User: An exposed leucine stands out among the mostly polar residues of this site on a pentapeptide repeat-containing protein. I have the sequences of that target and a helical minibinder.

Target: MTAEELLQRYANGERDFTGVDLSDEDFSLAQLSEINLRNAILNQTVFDCANLSGADLSSSYLFQSSFDSTDLSNANLSGSNLAESSFRNALLSNTNFSYTNLSSATFSNASVVSAIFDSALFCDTKMPDGTWRNDGCDFIEEWRRGEFRVS

Starting binder: DIYERSPFIHMIKLIFKAKEGGLTKEEKKELKILMDVMSDIIEELGLNKEFSELFDKLVQSKDPEEILEKFVEENPEKLEELEKKYEEKVQ

This is the structural model for those sequences.
Amino acid sequence: MTAEELLQRYANGERDFTGVDLSDEDFSLAQLSEINLRNAILNQTVFDCANLSGADLSSSYLFQSSFDSTDLSNANLSGSNLAESSFRNALLSNTNFSYTNLSSATFSNASVVSAIFDSALFCDTKMPDGTWRNDGCDFIEEWRRGEFRVS
Amino acid sequence: DIYERSPFIHMIKLIFKAKEGGLTKEEKKELKILMDVMSDIIEELGLNKEFSELFDKLVQSKDPEEILEKFVEENPEKLEELEKKYEEKVQ
Repeated sequence: MTAEELLQRYANGERDFTGVDLSDEDFSLAQLSEINLRNAILNQTVFDCANLSGADLSSSYLFQSSFDSTDLSNANLSGSNLAESSFRNALLSNTNFSYTNLSSATFSNASVVSAIFDSALFCDTKMPDGTWRNDGCDFIEEWRRGEFRVS
Repeated sequence: DIYERSPFIHMIKLIFKAKEGGLTKEEKKELKILMDVMSDIIEELGLNKEFSELFDKLVQSKDPEEILEKFVEENPEKLEELEKKYEEKVQ
């Protein structure tokens, strides 16, 4: 599916895009609040400056995706592969990152008020204040196999 | 008036305006440039923590304009330095 096709269907009132493949697509500045992209393939997809407030991106493949200055307030990203993704200047209020792979992701200057990181994997992850987290580096392969659990 | 001309303050205003879908094509292009350049400058100057904390306050506030005005009053030299470096990068 292309970005153009999705945007047209969204404008017509569709919200359920579960499992779609949108890899390499560009949604910069798109208005996509409350969209359902659960289980979607979104590797190398760009959402810069988009509105994804309340979106469901859970269990998605988001390797090398970009969410710079994106509104992800109240969005669900739980269980997603966000390795090498970017959230520079993003609005992540109440965003759910539980069980995500955040290896090599950046959150520089992001607002993470009430964001949930339960069992998120941090390796070479840049935090909003510019510091790094590396507490999950030994478990990257376990996460990729679906075996990573933080008790 | 640094409040009116600051590229950082302008970026913040555009981010919040974008949440409501009100950006023109020119504002969208401007916001992308502002985000890319300004984030690099903040990193260069080691100000990530300070500006992340400001962003957190703005998100939680009922009166984000008051918070921005106070930030300008307390940090005029930082905003002037950000402006100068922004102009150097965008020529």

Advisor: That is the target's Leu91, on the surface facing the binder's first three helices. All structures and binding effects here are computed, and only experiments could confirm them. Each variant is compared with the template, the best design so far.

User: Does the F55L variant hold the target more tightly?

Advisor: Yes, far more tightly in the prediction, and it becomes the template. In helix 3, Phe55 rests against the target's Asn89, Leu91 and Ser111; leucine only grazes these and Asn109. Meanwhile, binder Phe16 reaches Leu91, Met35 reaches Asp68, and the Ala18 backbone hydrogen-bonds to Gln31. The smaller side chain may let the helices settle closer.

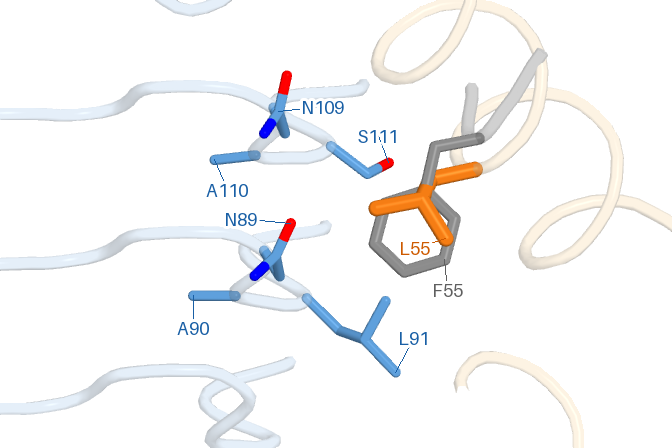
F55L near the target's Asn89, Leu91 and Ser111, with the old side chain gray, the new one orange and target residues blue. Each close-up shows one of several predicted models, with close polar atoms joined by dashes; the text follows the consensus of the predictions, so the two can differ.

User: Imagine a version differing only by E43D. How would its affinity compare?

Advisor: Predicted affinity is lower, so Glu43 stays. Either acid at this helix 2 position forms a salt bridge with the target's Lys126. The contacts leave the loss unexplained, though the shorter aspartate may reach less comfortably.

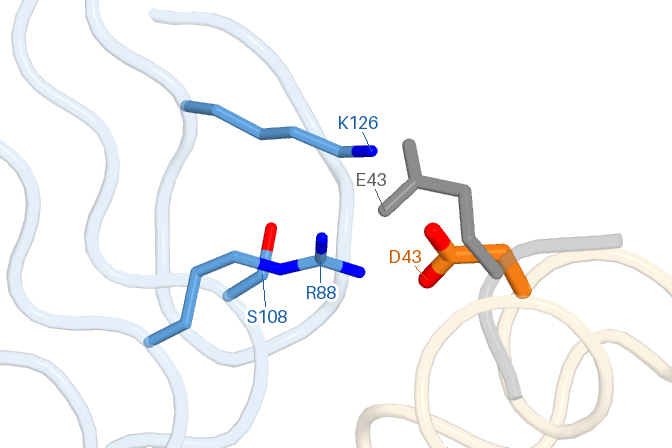
E43D with the target's Arg88, Ser108 and Lys126.

User: Determine whether binding rises after S39E.

Advisor: No, predicted binding stays about flat, and Ser39 remains. In helix 2, serine hydrogen-bonds to the target's Asn89, whereas glutamate pairs with Arg88 and hydrogen-bonds to Ser108. Binder Ile15 and Ala18 find new packing, but Leu31 and Met35 leave Cys49, and the bond to Gln31 goes. The gains and losses seem to cancel.

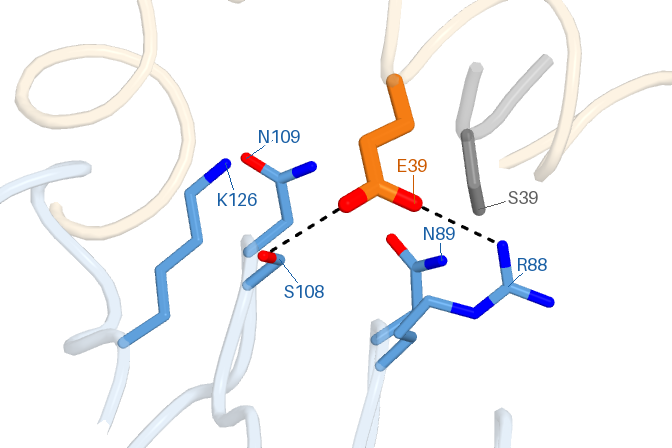
S39E with the target's Arg88, Asn89 and Ser108.

User: Might S52E make this a weaker binder?

Advisor: Yes, far weaker by prediction, so it is dropped. Ser52 in helix 3 nestles against the target's Asn109 and Pro128 and hydrogen-bonds to the Ala110 backbone. With glutamate, no reliable binding arrangement emerges, perhaps because a spot so near the backbone has little room.

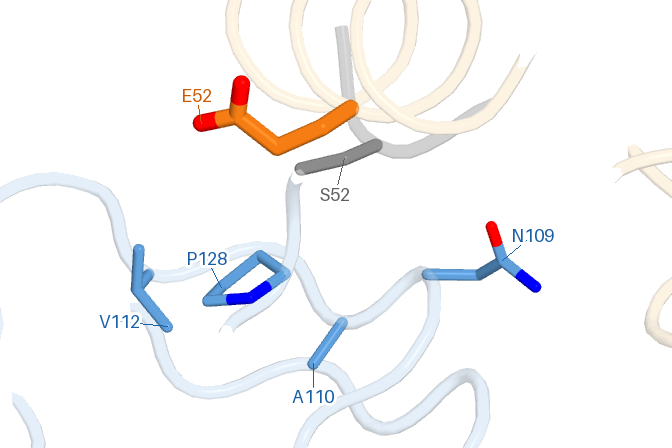
S52E with the target's Asn109, Ala110 and Pro128.

User: Does L55V tighten the grip?

Advisor: Seemingly not; the modelled grip loosens greatly, and Leu55 stays. Leucine lightly touches the target's Asn89, Leu91, Asn109 and Ser111, while the valine variant cannot be placed with confidence. Valine is shorter, branches nearer the backbone and suits helices less well, any of which could matter.

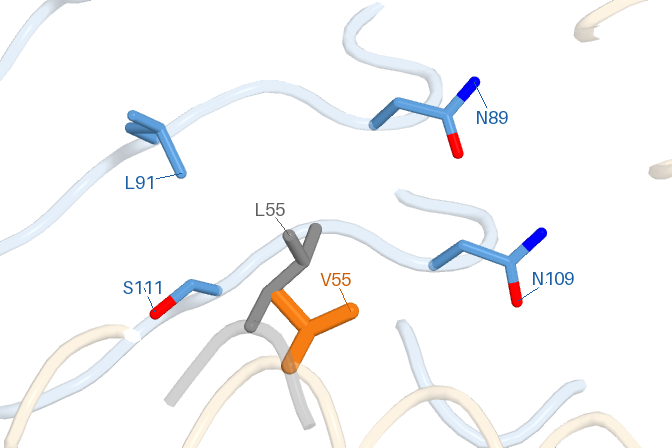
L55V with the target's Asn89, Leu91 and Ser111.

User: How would a version with E20G compare?

Advisor: Its expected affinity is lower, so the template keeps Glu20. This helix 1 residue just brushes the target's Gln31, and glycine makes no lasting contact. So little is lost at the interface that glycine's tendency to destabilize helices seems a likelier cause.

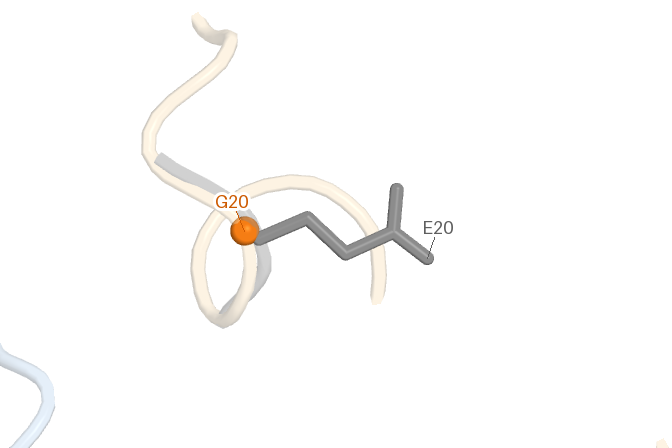
E20G, with no target residue close enough to be drawn.

User: Does binding rise after S52I?

Advisor: No, predicted binding falls sharply, and serine stays. Its bond to the target's Ala110 backbone and its fit against Asn109 and Pro128 give way to an uncertain complex. A greasy side chain fails as a charged one does, suggesting that small size, the hydroxyl or both matter.

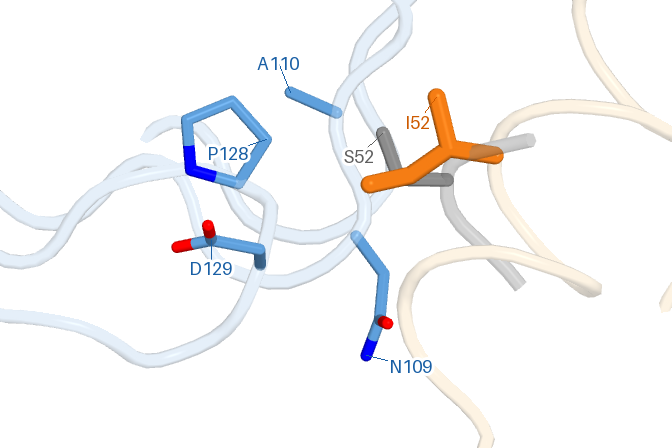
S52I with the target's Asn109, Ala110 and Pro128.

User: Do L31Y and N48S together weaken the binder?

Advisor: The pair is predicted to be stronger, in fact, and becomes the template. In helix 2, Tyr31 lies against the target's Cys49 as leucine did. In helix 3, Ser48 keeps asparagine's hydrogen bond to Asn109 and contact with Asp129, but leaves Gly130.

Elsewhere, binder Ile15 replaces Phe16 against Leu91, Met35 reaches Asn89, and Glu43 pairs with Arg88, while backbone bonds to the target's Gln31 and Asn51 disappear. Neither change appears alone, so the credit cannot be assigned.

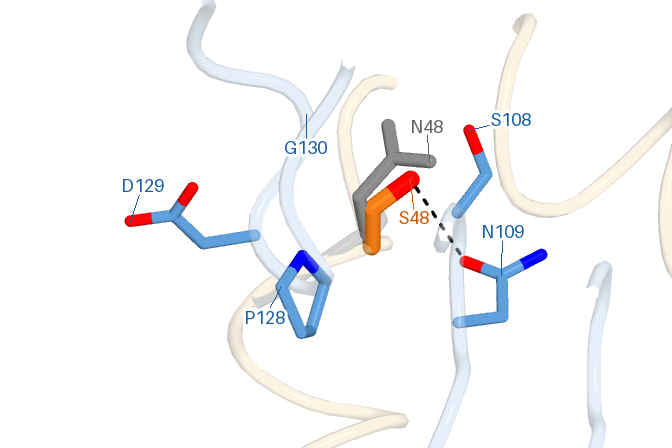
N48S with the target's Asn109, Asp129 and Gly130.

User: Does the S48K variant hold on more tightly?

Advisor: Seemingly not; its computed hold is far looser, and Ser48 remains. Serine bonds to the target's Asn109 and touches Asp129. Lysine could in principle pair with that aspartate, yet no trustworthy complex forms. Since asparagine and serine both fit, lysine may be too long.

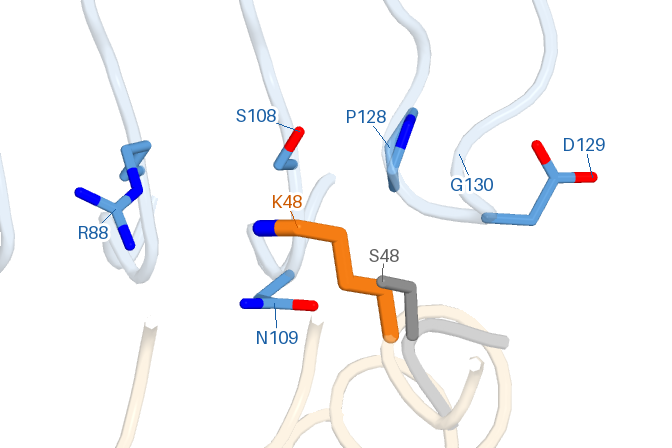
S48K, laid onto the earlier design's pose, with the target's Asn109 and Asp129.

User: Suppose the only difference is K32L. What happens to affinity?

Advisor: It is predicted to be much lower, so Lys32 stays. From helix 2, lysine forms a salt bridge with the target's Asp48 and leans on Cys49. Leucine keeps Cys49 and adds Leu29, but that packing apparently cannot replace the charge pair.

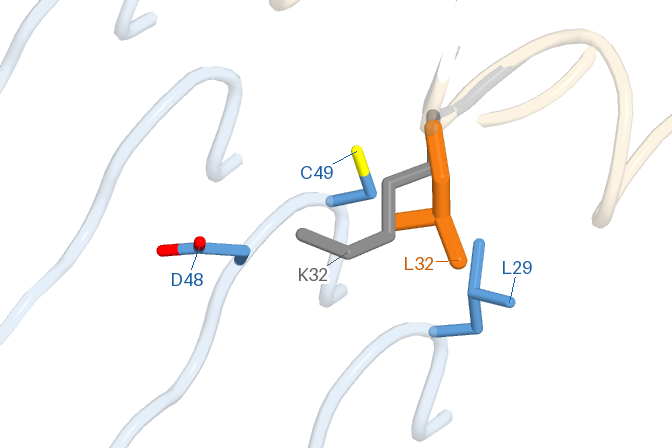
K32L with the target's Leu29, Asp48 and Cys49.

User: Determine whether binding rises with S52L and L55K combined.

Advisor: No, it falls steeply in the prediction, and neither is kept. In the template, Ser52 bonds to the backbone of the target's Ala110 and Leu55 lies against Leu91 and Ser111; the variant has no dependable placement. Crowding at 52 would fit the other changes there, but a charge beside Leu91 could also hurt.

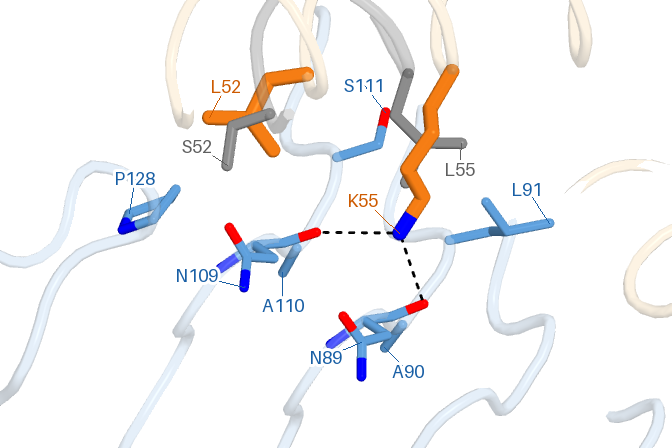
S52L and L55K with the target's Leu91, Ala110, Ser111 and Pro128.

User: Could you tell me whether I42S weakens binding?

Advisor: Yes, greatly, according to the prediction, so Ile42 stays. This helix 2 residue only skims the target's Asn109, yet serine leaves the whole binding arrangement in doubt. That slight contact hardly explains it; isoleucine may instead support the binder's own helix packing.

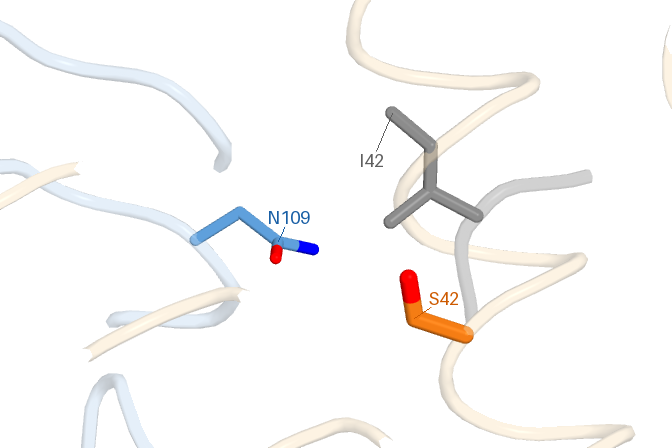
I42S with the target's Asn109.

User: Does F51Y give a tighter hold?

Advisor: Seemingly yes; predicted binding improves, and this becomes the template. Phe51 in helix 3 rests on the target's Asn109. Tyrosine keeps that contact and also touches and hydrogen-bonds to Asn89, so its hydroxyl plausibly suits this polar patch. Binder Lys19 also gains packing with Leu91, Lys32 with Asp48, and Ser39 a backbone hydrogen bond with Asn109.

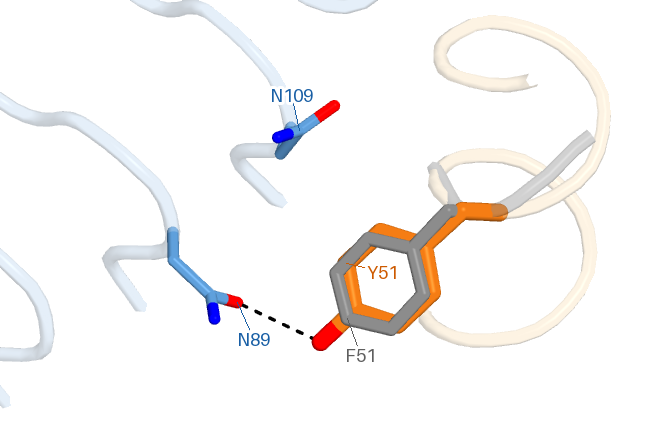
F51Y with the target's Asn89 and Asn109.

User: Picture the template with M35K. How does it compare?

Advisor: Modelled affinity is much lower, and Met35 stays. In helix 2, methionine lies across the target's Ser69 and Asn89. Lysine keeps Ser69 but leaves Asn89 for Cys49 and a salt bridge with Asp48. Although binder Lys28 gains Leu29, Lys32 loses both Asp48 and Cys49. The new lysine appears to displace an existing partner.

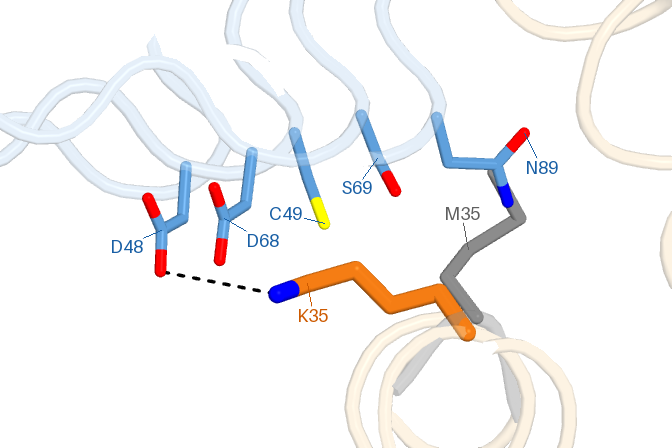
M35K with the target's Asp48, Cys49, Ser69 and Asn89.

User: Does binding go up after I15M?

Advisor: No, computed binding is about level, so Ile15 remains. Both side chains pack from helix 1 against the target's Leu91, which seems to accept either hydrophobic shape.

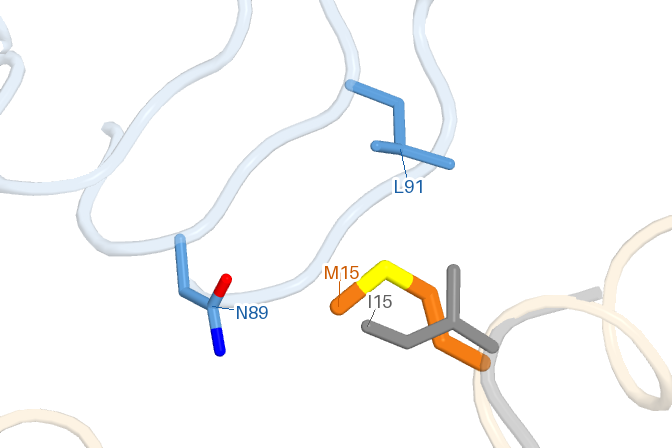
I15M with the target's Asn89 and Leu91.

User: I wonder whether I67V makes a weaker binder.

Advisor: Yes, it is predicted to be weaker, and Ile67 stays. Neither residue at this helix 4 position keeps in touch with the target, so contacts give no explanation. Valine might leave a small gap within the binder.

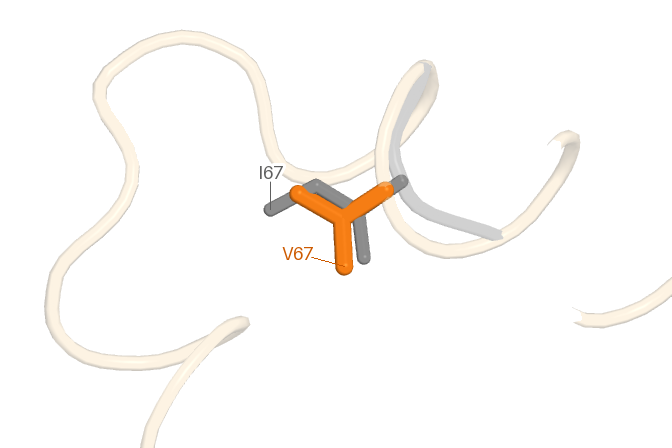
I67V, with no target residue near enough to be drawn.

User: Which design is best overall?

Advisor: The one carrying F55L, L31Y, N48S and F51Y. It has a confidently modelled interface and is predicted to bind far better than the start.

Its sequence: DIYERSPFIHMIKLIFKAKEGGLTKEEKKEYKILMDVMSDIIEELGLSKEYSELLDKLVQSKDPEEILEKFVEENPEKLEELEKKYEEKVQ

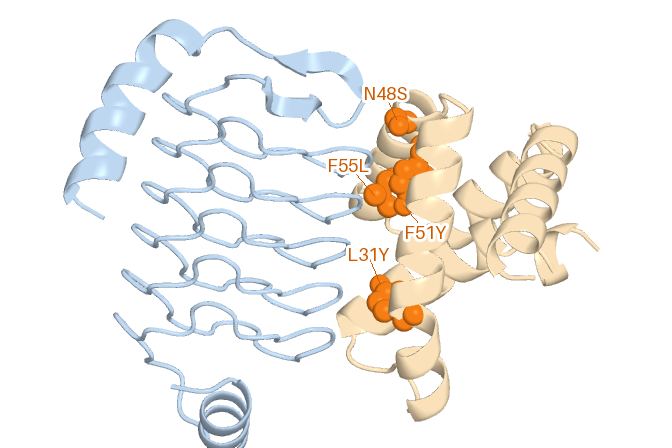
The final complex, with the target pale blue, the binder pale orange and side chains that differ from the start as orange spheres.

User: What does this target want from a binder?

Advisor: The predictions favor hydrophobic cover for the target's Leu91, from leucine at binder position 55 and isoleucine or methionine at 15. Around the target's Asn89 and Asn109, they favor tyrosine at 51, methionine at 35 and a compact polar residue at 48, with serine at 52 bonding to the nearby backbone. Tyr31 against Cys49 comes paired with Ser48, so its own value is uncertain.

Charge pairs complete the modelled interface: binder Lys32 with Asp48, Glu43 and Asp40 with Arg88, and Lys19 with Asp71, although Asp40 and Lys19 are never varied.

The predictions argue against larger residues at 52, lysine at 35 or 48, valine or phenylalanine at 55, losing the charge at 32 and shortening the acid at 43. They also favor keeping Glu20, Ile42 and Ile67, which hardly meet the target but may hold the binder in shape.